# Antibody Fv substitutions against a DUF86 domain-containing protein

The target was a DUF86 domain-containing protein from Cellulomonadaceae: MQRDRLFVTGMVDACVRIVHLTDGRDVTELERTPTEREALLWNFTVPGEAANQVSDDLRAAHPDVPWRHATSLRNRIVHGYWAIELDVLVSTARQVVPDMLERLRRAFAALDR

The starting Fv, with heavy (HC) and light (LC) chains each numbered sequentially: VH: EVQLVESGGGLVQPGKSLKLSCEASGFLFDYYEMHWVRQAPGRGLESVAYISRRSRTTKYADAVKGRFTVSRDNAKNLLFLQMNILKSEDTAMYYCARLTFNSSYWGQGTMVTVSS VL: DIQMTQSPSSLPASLGDRVTINCQASQDIGSNLNWYQQKPGKAPKLLIYYTSSLADGVPSRFSGSGSGRDSSFTISSLESEDIGSYYCQQLKSLFVTFGPGTKLEIK

This is the structural model for those sequences.
Amino acid sequence: MQRDRLFVTGMVDACVRIVHLTDGRDVTELERTPTEREALLWNFTVPGEAANQVSDDLRAAHPDVPWRHATSLRNRIVHGYWAIELDVLVSTARQVVPDMLERLRRAFAALDR
Amino acid sequence: EVQLVESGGGLVQPGKSLKLSCEASGFLFDYYEMHWVRQAPGRGLESVAYISRRSRTTKYADAVKGRFTVSRDNAKNLLFLQMNILKSEDTAMYYCARLTFNSSYWGQGTMVTVSS
Amino acid sequence: DIQMTQSPSSLPASLGDRVTINCQASQDIGSNLNWYQQKPGKAPKLLIYYTSSLADGVPSRFSGSGSGRDSSFTISSLESEDIGSYYCQQLKSLFVTFGPGTKLEIK
Repeated sequence: MQRDRLFVTGMVDACVRIVHLTDGRDVTELERTPTEREALLWNFTVPGEAANQVSDDLRAAHPDVPWRHATSLRNRIVHGYWAIELDVLVSTARQVVPDMLERLRRAFAALDR
Repeated sequence: EVQLVESGGGLVQPGKSLKLSCEASGFLFDYYEMHWVRQAPGRGLESVAYISRRSRTTKYADAVKGRFTVSRDNAKNLLFLQMNILKSEDTAMYYCARLTFNSSYWGQGTMVTVSS
Repeated sequence: DIQMTQSPSSLPASLGDRVTINCQASQDIGSNLNWYQQKPGKAPKLLIYYTSSLADGVPSRFSGSGSGRDSSFTISSLESEDIGSYYCQQLKSLFVTFGPGTKLEIK
């Protein structure tokens, strides 16, 4: 079974949800919507967990994917979840995650070949 | 490669309208929020309009609110700026831009001149 | 809107000088600040992102620092190709804003 495919699919799905949850929303709006804020926090942890578990062969084959950034994202959230800086999450979701999602989709397409 | 190509600029009289277009290629256009930025001759950069990736949210500079409308057609990879009730102070080079925290891509710009 | 200011507005300098440009935001933007270089007739080029990180292909003589409301940009040893205008930009809000610019000239 291809464990890498499972983990990359999970990363793609989480990034899609992050982009959706923050599309056109700023910190002020998310402060007023705690359910969406909590969903955002959860979806940031999934790519970091999955990035730790993909194979070294996959990492070596796709060095353009930011595997280390995904892990760092998860660590920032887990380390500070009681005092989470929402502005960091929102800016990351709006400005970093789209590029990461494009790179992950390319990696997934290569696995299907 | 990411490319942004603006068009639709020109010389117009005050009070008239003009519609700018920007054609995007080389990236998944509907994954990115987009910006219009202008620069009057000899002046600094000024953000004009923002649009979220699925048009849920738009924002405008105070100087253009109520006169300018940003829109996008994600199926055609097009960004638009409808400029109504043009004033001489709207004279500028208009750039289509994709601005993220770690990258920026700009078109070549299209010049809008508002003069009698 | 988050207002951005820059100082100085014009900066004459000699080749080899250390050059510093300052930027202030009207409210706390954390590290959500970028620096751009613009040559006459060209679109802006990203130099520094997230306050202090070099963009790809940017020489190491460029650097940035700061946090919150106050940031600075430094060229450690000015070269003739560094002539142009420099802008700070906040990206904390949906509607990004630029500083008024600093024109860097050889004296």

All structures and binding changes below were computational predictions, with nothing measured at the bench.

## The light-chain loops and HC CDR-H1

LC L91F, in CDR-L3, raised predicted affinity and became the baseline. The starting Fv could not be placed reliably on the target, so there were no old contacts to compare. The new phenylalanine only grazed target Ser91, too little contact to explain the gain.

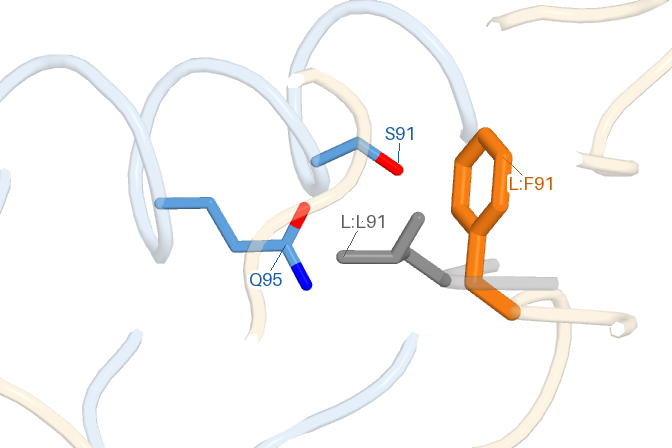
LC L91F is shown near target Ser91 and Gln95, with the old side chain in gray, the new one in orange and target residues in blue. Only one of the repeated predictions is pictured each time, with dashes for its possible hydrogen bonds; the text follows the consensus of the predictions, so the two can differ.

With LC N32Y, in CDR-L1, the modelled interaction got weaker, so the asparagine stayed. LC Asn32 had hydrogen-bonded to target Asp87, whereas the mutant had no dependable binding orientation. A tyrosine may have been too long to serve the same carboxylate.

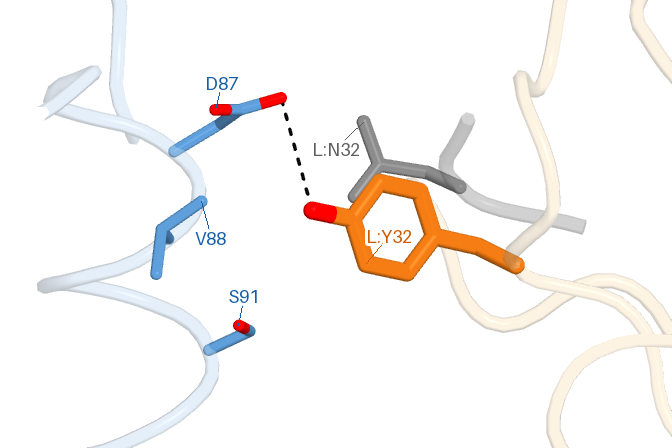
LC N32Y is shown with target Asp87, Val88 and Ser91.

HC E33I, in CDR-H1, was predicted to be strongly deleterious and was dropped. The glutamate had lain against target Arg94, formed a salt bridge with it and hydrogen-bonded to target Gln95. Isoleucine offers neither charge nor side-chain hydrogen bonding, which probably explains why the mutant's placement became uncertain.

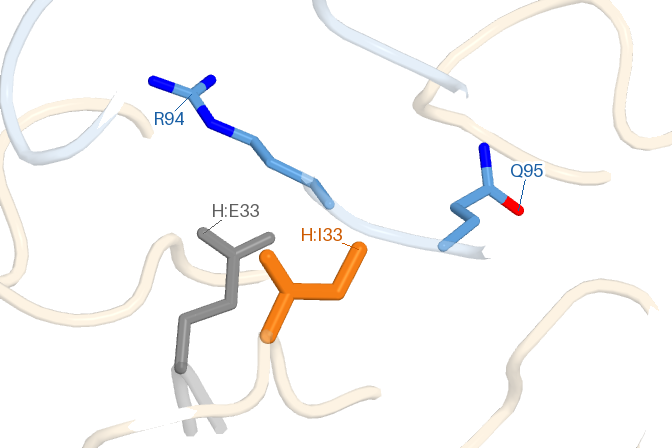
HC E33I is shown with target Arg94 and Gln95.

For LC L94H, in CDR-L3, predicted affinity fell sharply, and the baseline was unchanged. The leucine had rested against the target's Gly24, Arg25 and Asp26 loop and against target Arg94. No reliable complex emerged with histidine. Despite the charged neighbors, this spot seemed to suit a nonpolar side chain, which can lie along backbone and the aliphatic stems of arginines.

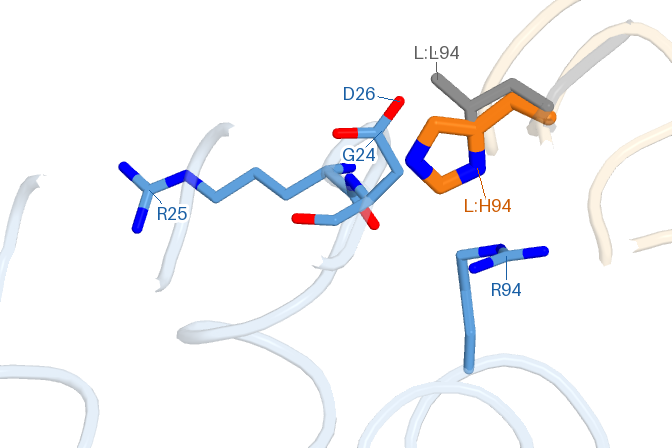
LC L94H is overlaid on the earlier design's pose, beside target Gly24, Arg25, Asp26 and Arg94.

HC L28D, in CDR-H1, was expected to reduce affinity greatly and was discarded. The leucine had sat against target Glu102, and the mutant could not be positioned with any certainty. Aspartate removed nonpolar surface and would have put a negative charge beside another, both plausible costs.

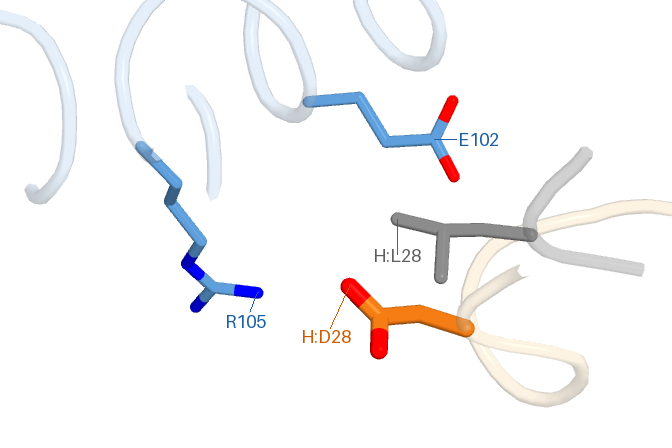
HC L28D is shown with target Glu102 and Arg105.

## CDR-H2 and the region around target Arg94

HC R53P, in CDR-H2, made the modelled interaction stronger and was carried forward. The arginine had contacted target Val19 and Asp23, engaging the aspartate through a salt bridge and a backbone hydrogen bond. Proline kept only the Val19 contact.

Elsewhere, HC Leu28 gained contact with target Leu101 and a backbone hydrogen bond to target Glu102, and HC Tyr31 reached target Val16, while HC Thr100 eased away from target Gln95. The compact, rigid proline may have let CDR-H1 settle closer to the target's helices, outweighing the lost salt bridge.

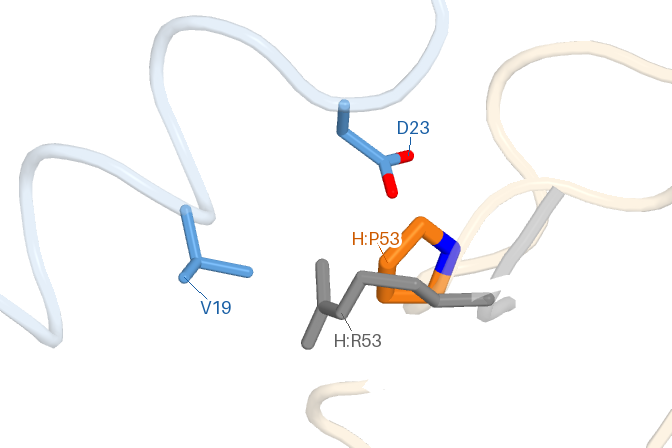
HC R53P is shown with target Val19 and Asp23.

HC E33N caused a large drop in predicted affinity, so the glutamate was retained. In this baseline it still formed the salt bridge with target Arg94, and with asparagine the binding mode was again unresolved. Since a polar replacement fared as poorly as a nonpolar one, the negative charge probably mattered, perhaps along with glutamate's reach.

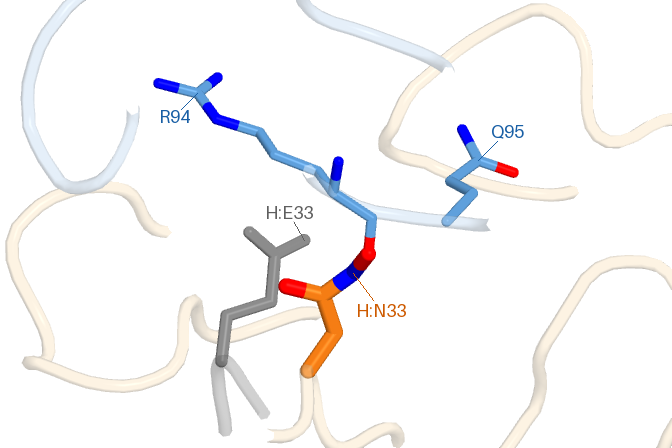
HC E33N is shown with target Arg94 and Gln95.

LC L94F was expected to enhance affinity and joined the baseline. The leucine by then contacted only target Gly24 and Arg94. Phenylalanine kept these and extended to target Arg25, Asp26 and Val90, spanning the loop and the neighboring helix. Set against the histidine result, this suggested that a ring alone was insufficient and that a broad hydrophobic face was what helped.

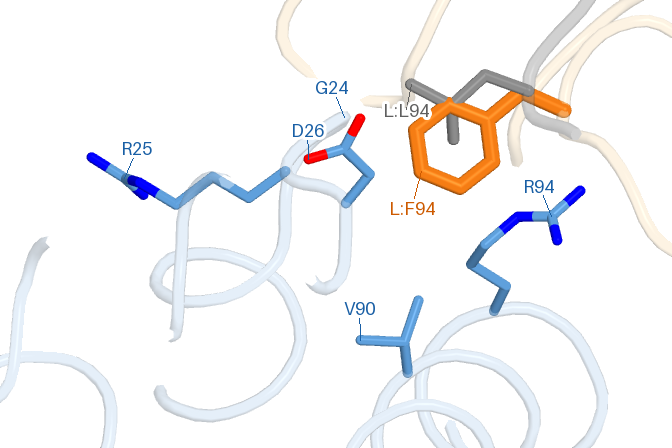
LC L94F is shown with target Gly24, Arg25, Asp26, Val90 and Arg94.

## CDR-H1 along the target helix from Pro98 to Arg105

Under HC Y32I, the modelled interaction became much weaker, and the tyrosine stayed. It had lain against target Pro98 and Glu102 while hydrogen-bonding to Glu102 and to the backbone of target Asp99. Isoleucine preserved only the Pro98 contact. The position apparently needed polar bonding as well as nonpolar surface, a combination that tyrosine's hydroxyl and ring supply.

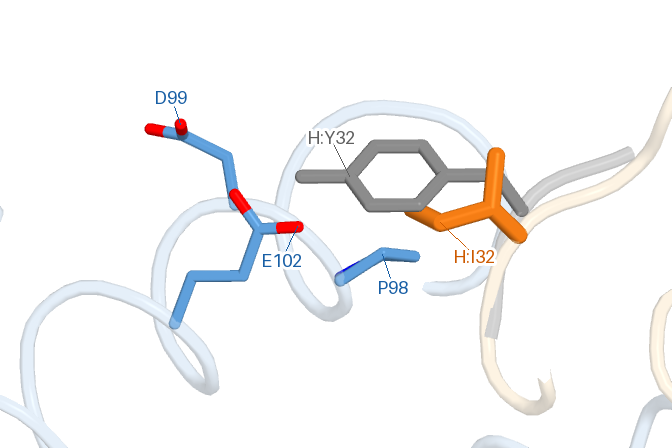
HC Y32I is shown with target Pro98, Asp99 and Glu102.

HC L28A lowered predicted affinity steeply and was not kept. The leucine had covered target Leu101 and Glu102, with its backbone hydrogen-bonded to Glu102, but the alanine mutant gave no trustworthy arrangement. Alanine adds no charge and can make the same backbone bond, so the loss of hydrophobic bulk was the likely cause.

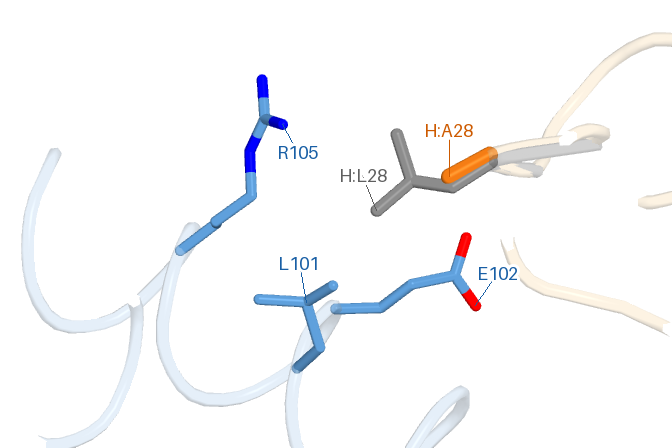
HC L28A is superimposed on the earlier design's pose, near target Leu101, Glu102 and Arg105.

HC L28E was predicted to be highly deleterious, leaving the baseline as it was. The leucine's contacts with target Leu101 and Glu102 gave way to an ill-defined complex. Glutamate has more length than aspartate, but its carboxylate was presumably just as poor a partner for a leucine and another acid. Having target Arg105 nearby did not rescue it.

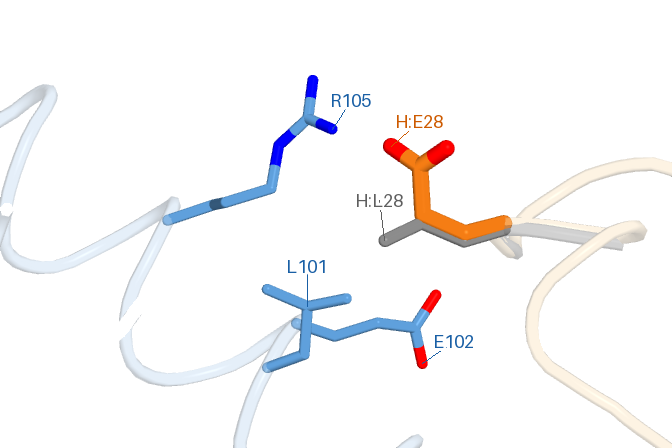
HC L28E is laid over the earlier design's pose, near target Leu101, Glu102 and Arg105.

With HC L28F, predicted affinity fell, and leucine was again retained. The phenylalanine kept the contact and backbone hydrogen bond with target Glu102, but traded target Leu101 for Arg105. HC Tyr31 left target Val16 and Val19, instead contacting target Pro98 and hydrogen-bonding to Arg105, while HC Tyr32 gained a hydrogen bond to target Asp99.

The larger ring seemed to shift the loop off the target's hydrophobic patch, and the new polar contacts did not compensate. Still, this hydrophobic replacement cost less than the small or acidic ones.

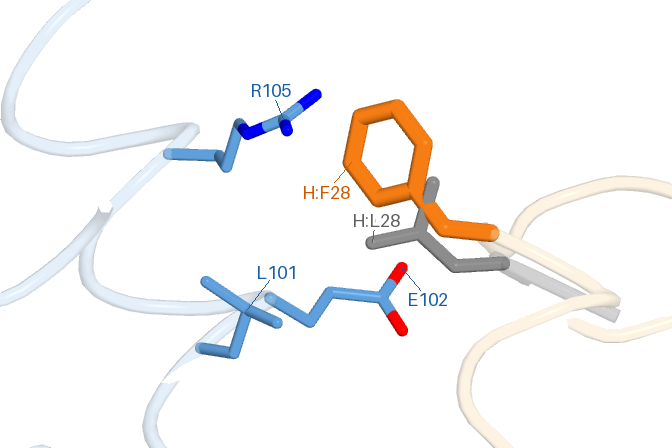
HC L28F is shown with target Leu101, Glu102 and Arg105.

## CDR-H2 at the target's Asp23 loop, and the CDR3 loops

HC R56Y, in CDR-H2, was expected to reduce affinity severely and was set aside. The arginine had lain along target Asp23 and Arg25, made a backbone hydrogen bond to Asp23 and formed a salt bridge with target Glu29. The tyrosine mutant found no convincing position on the target. Although the substitution removed a positive charge close to Arg25, losing the Glu29 pairing probably cost far more.

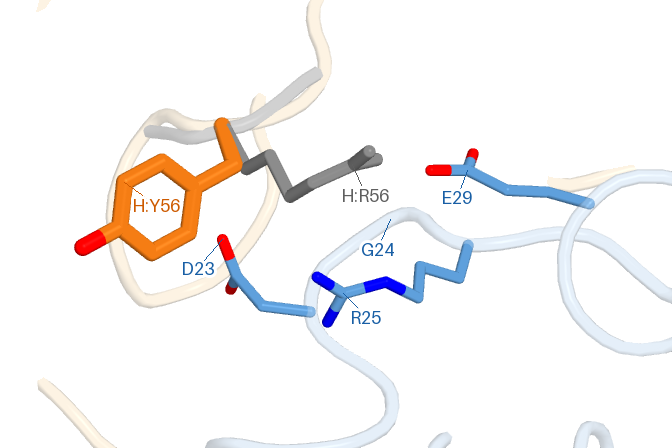
HC R56Y is placed on the earlier design's pose, with target Asp23, Gly24, Arg25 and Glu29.

HC L99V, in CDR-H3, was predicted to be neutral and was not adopted. Neither leucine nor valine touched the target consistently, so a modest change in size had little to alter at the interface.

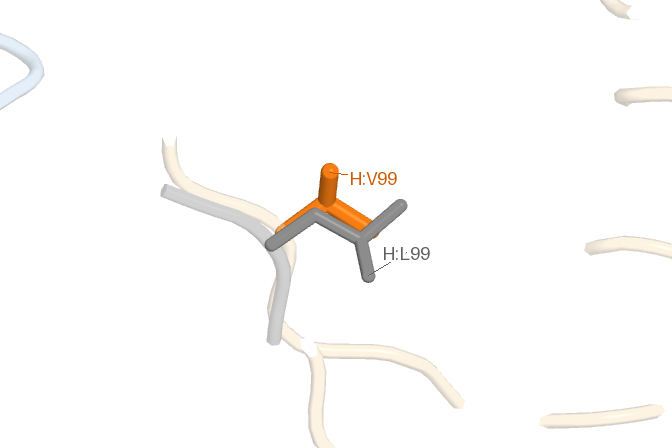
HC L99V is shown alone, with no target residue close enough to be drawn.

HC R54W, in CDR-H2, left predicted affinity essentially unchanged, and the arginine stayed. Both residues lay against target Asp23 and hydrogen-bonded to it through their backbone, and tryptophan also contacted target His20. The shared backbone bond may explain why such different side chains were interchangeable.

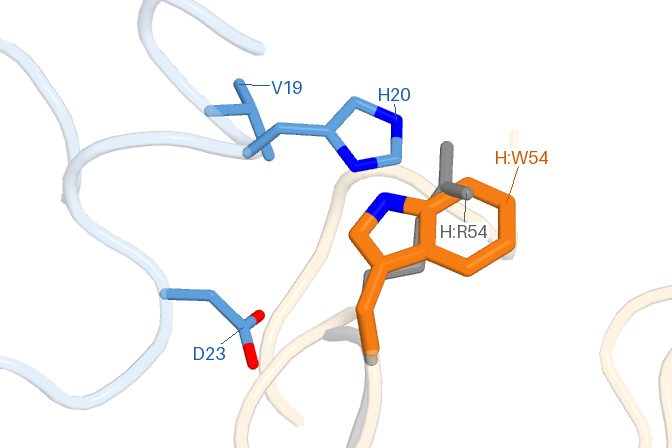
HC R54W is shown with target Val19, His20 and Asp23.

With HC T100K, in CDR-H3, predicted affinity rose, and the mutant became the baseline. The threonine had only brushed target Gln95. Lysine hydrogen-bonded to the Gln95 backbone and formed a salt bridge with target Asp99, and HC Tyr32 also gained a hydrogen bond to Asp99. The long, positively charged side chain apparently reached partners that threonine could not.

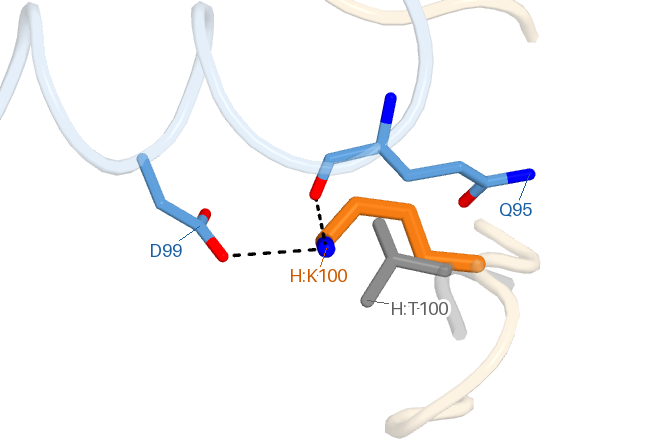
HC T100K is shown with target Gln95 and Asp99.

LC F91L, which restored the original residue, made no appreciable difference to the modelled interaction, so the phenylalanine remained. It had only skimmed target Gln95, and the leucine had similarly marginal contact with target Arg94. The early predicted benefit of phenylalanine thus appeared to depend on context, fading once other substitutions were in place.

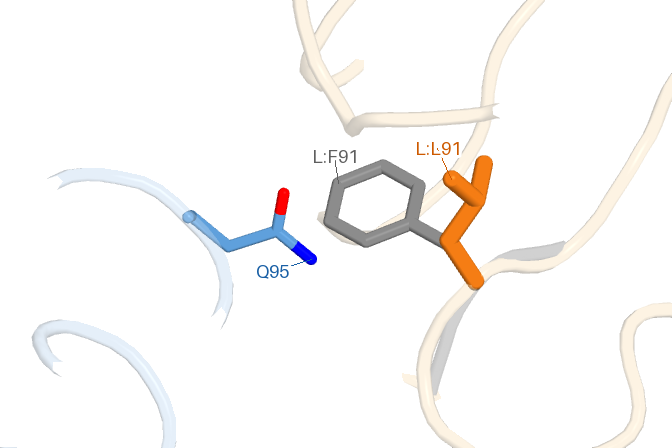
LC F91L is shown with target Gln95.

## The resulting Fv

The best design overall combined HC R53P and T100K with LC L91F and L94F. Its predicted affinity was far higher than that of the starting Fv, and its interface was modelled with confidence.

Its sequence was: VH: EVQLVESGGGLVQPGKSLKLSCEASGFLFDYYEMHWVRQAPGRGLESVAYISPRSRTTKYADAVKGRFTVSRDNAKNLLFLQMNILKSEDTAMYYCARLKFNSSYWGQGTMVTVSS VL: DIQMTQSPSSLPASLGDRVTINCQASQDIGSNLNWYQQKPGKAPKLLIYYTSSLADGVPSRFSGSGSGRDSSFTISSLESEDIGSYYCQQFKSFFVTFGPGTKLEIK

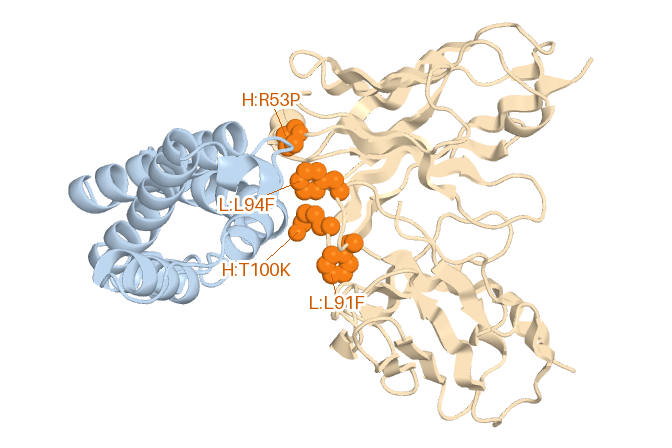
The whole final complex is shown with the target in pale blue, the binder in pale orange and the side chains that differ from the start as orange spheres.

## What the predictions favored for this target

Along the target helix from Arg94 to Glu102, the predictions favored a specific partner at each step: an acidic HC Glu33 for Arg94, a long basic HC Lys100 for Asp99, and HC Tyr32 for both nonpolar contact and hydrogen bonding around Pro98, Asp99 and Glu102. At target Leu101, they preferred a medium-sized aliphatic side chain, HC Leu28. HC Tyr31 covered target Val16, Val19 and Leu101, and HC Phe101 engaged target Gln95, though neither binder position was varied.

On the side of the target's Asp23 loop, the models favored a compact HC Pro53 against Val19, a positive HC Arg56 reaching Glu29, and a large hydrophobic LC Phe94 between the loop and target Val90 and Arg94. HC Ser52 and Thr57, also unvaried, added hydrogen bonds to target Asp23 and the Gly24 backbone, respectively. HC positions 54 and 99, and eventually LC position 91, tolerated the alternatives tried.

The predictions argued against removing the charge at HC 33 or 56, replacing HC Tyr32 with an aliphatic residue, and putting acidic, very small or aromatic side chains at HC 28. They also disfavored histidine at LC 94 and tyrosine in place of LC Asn32.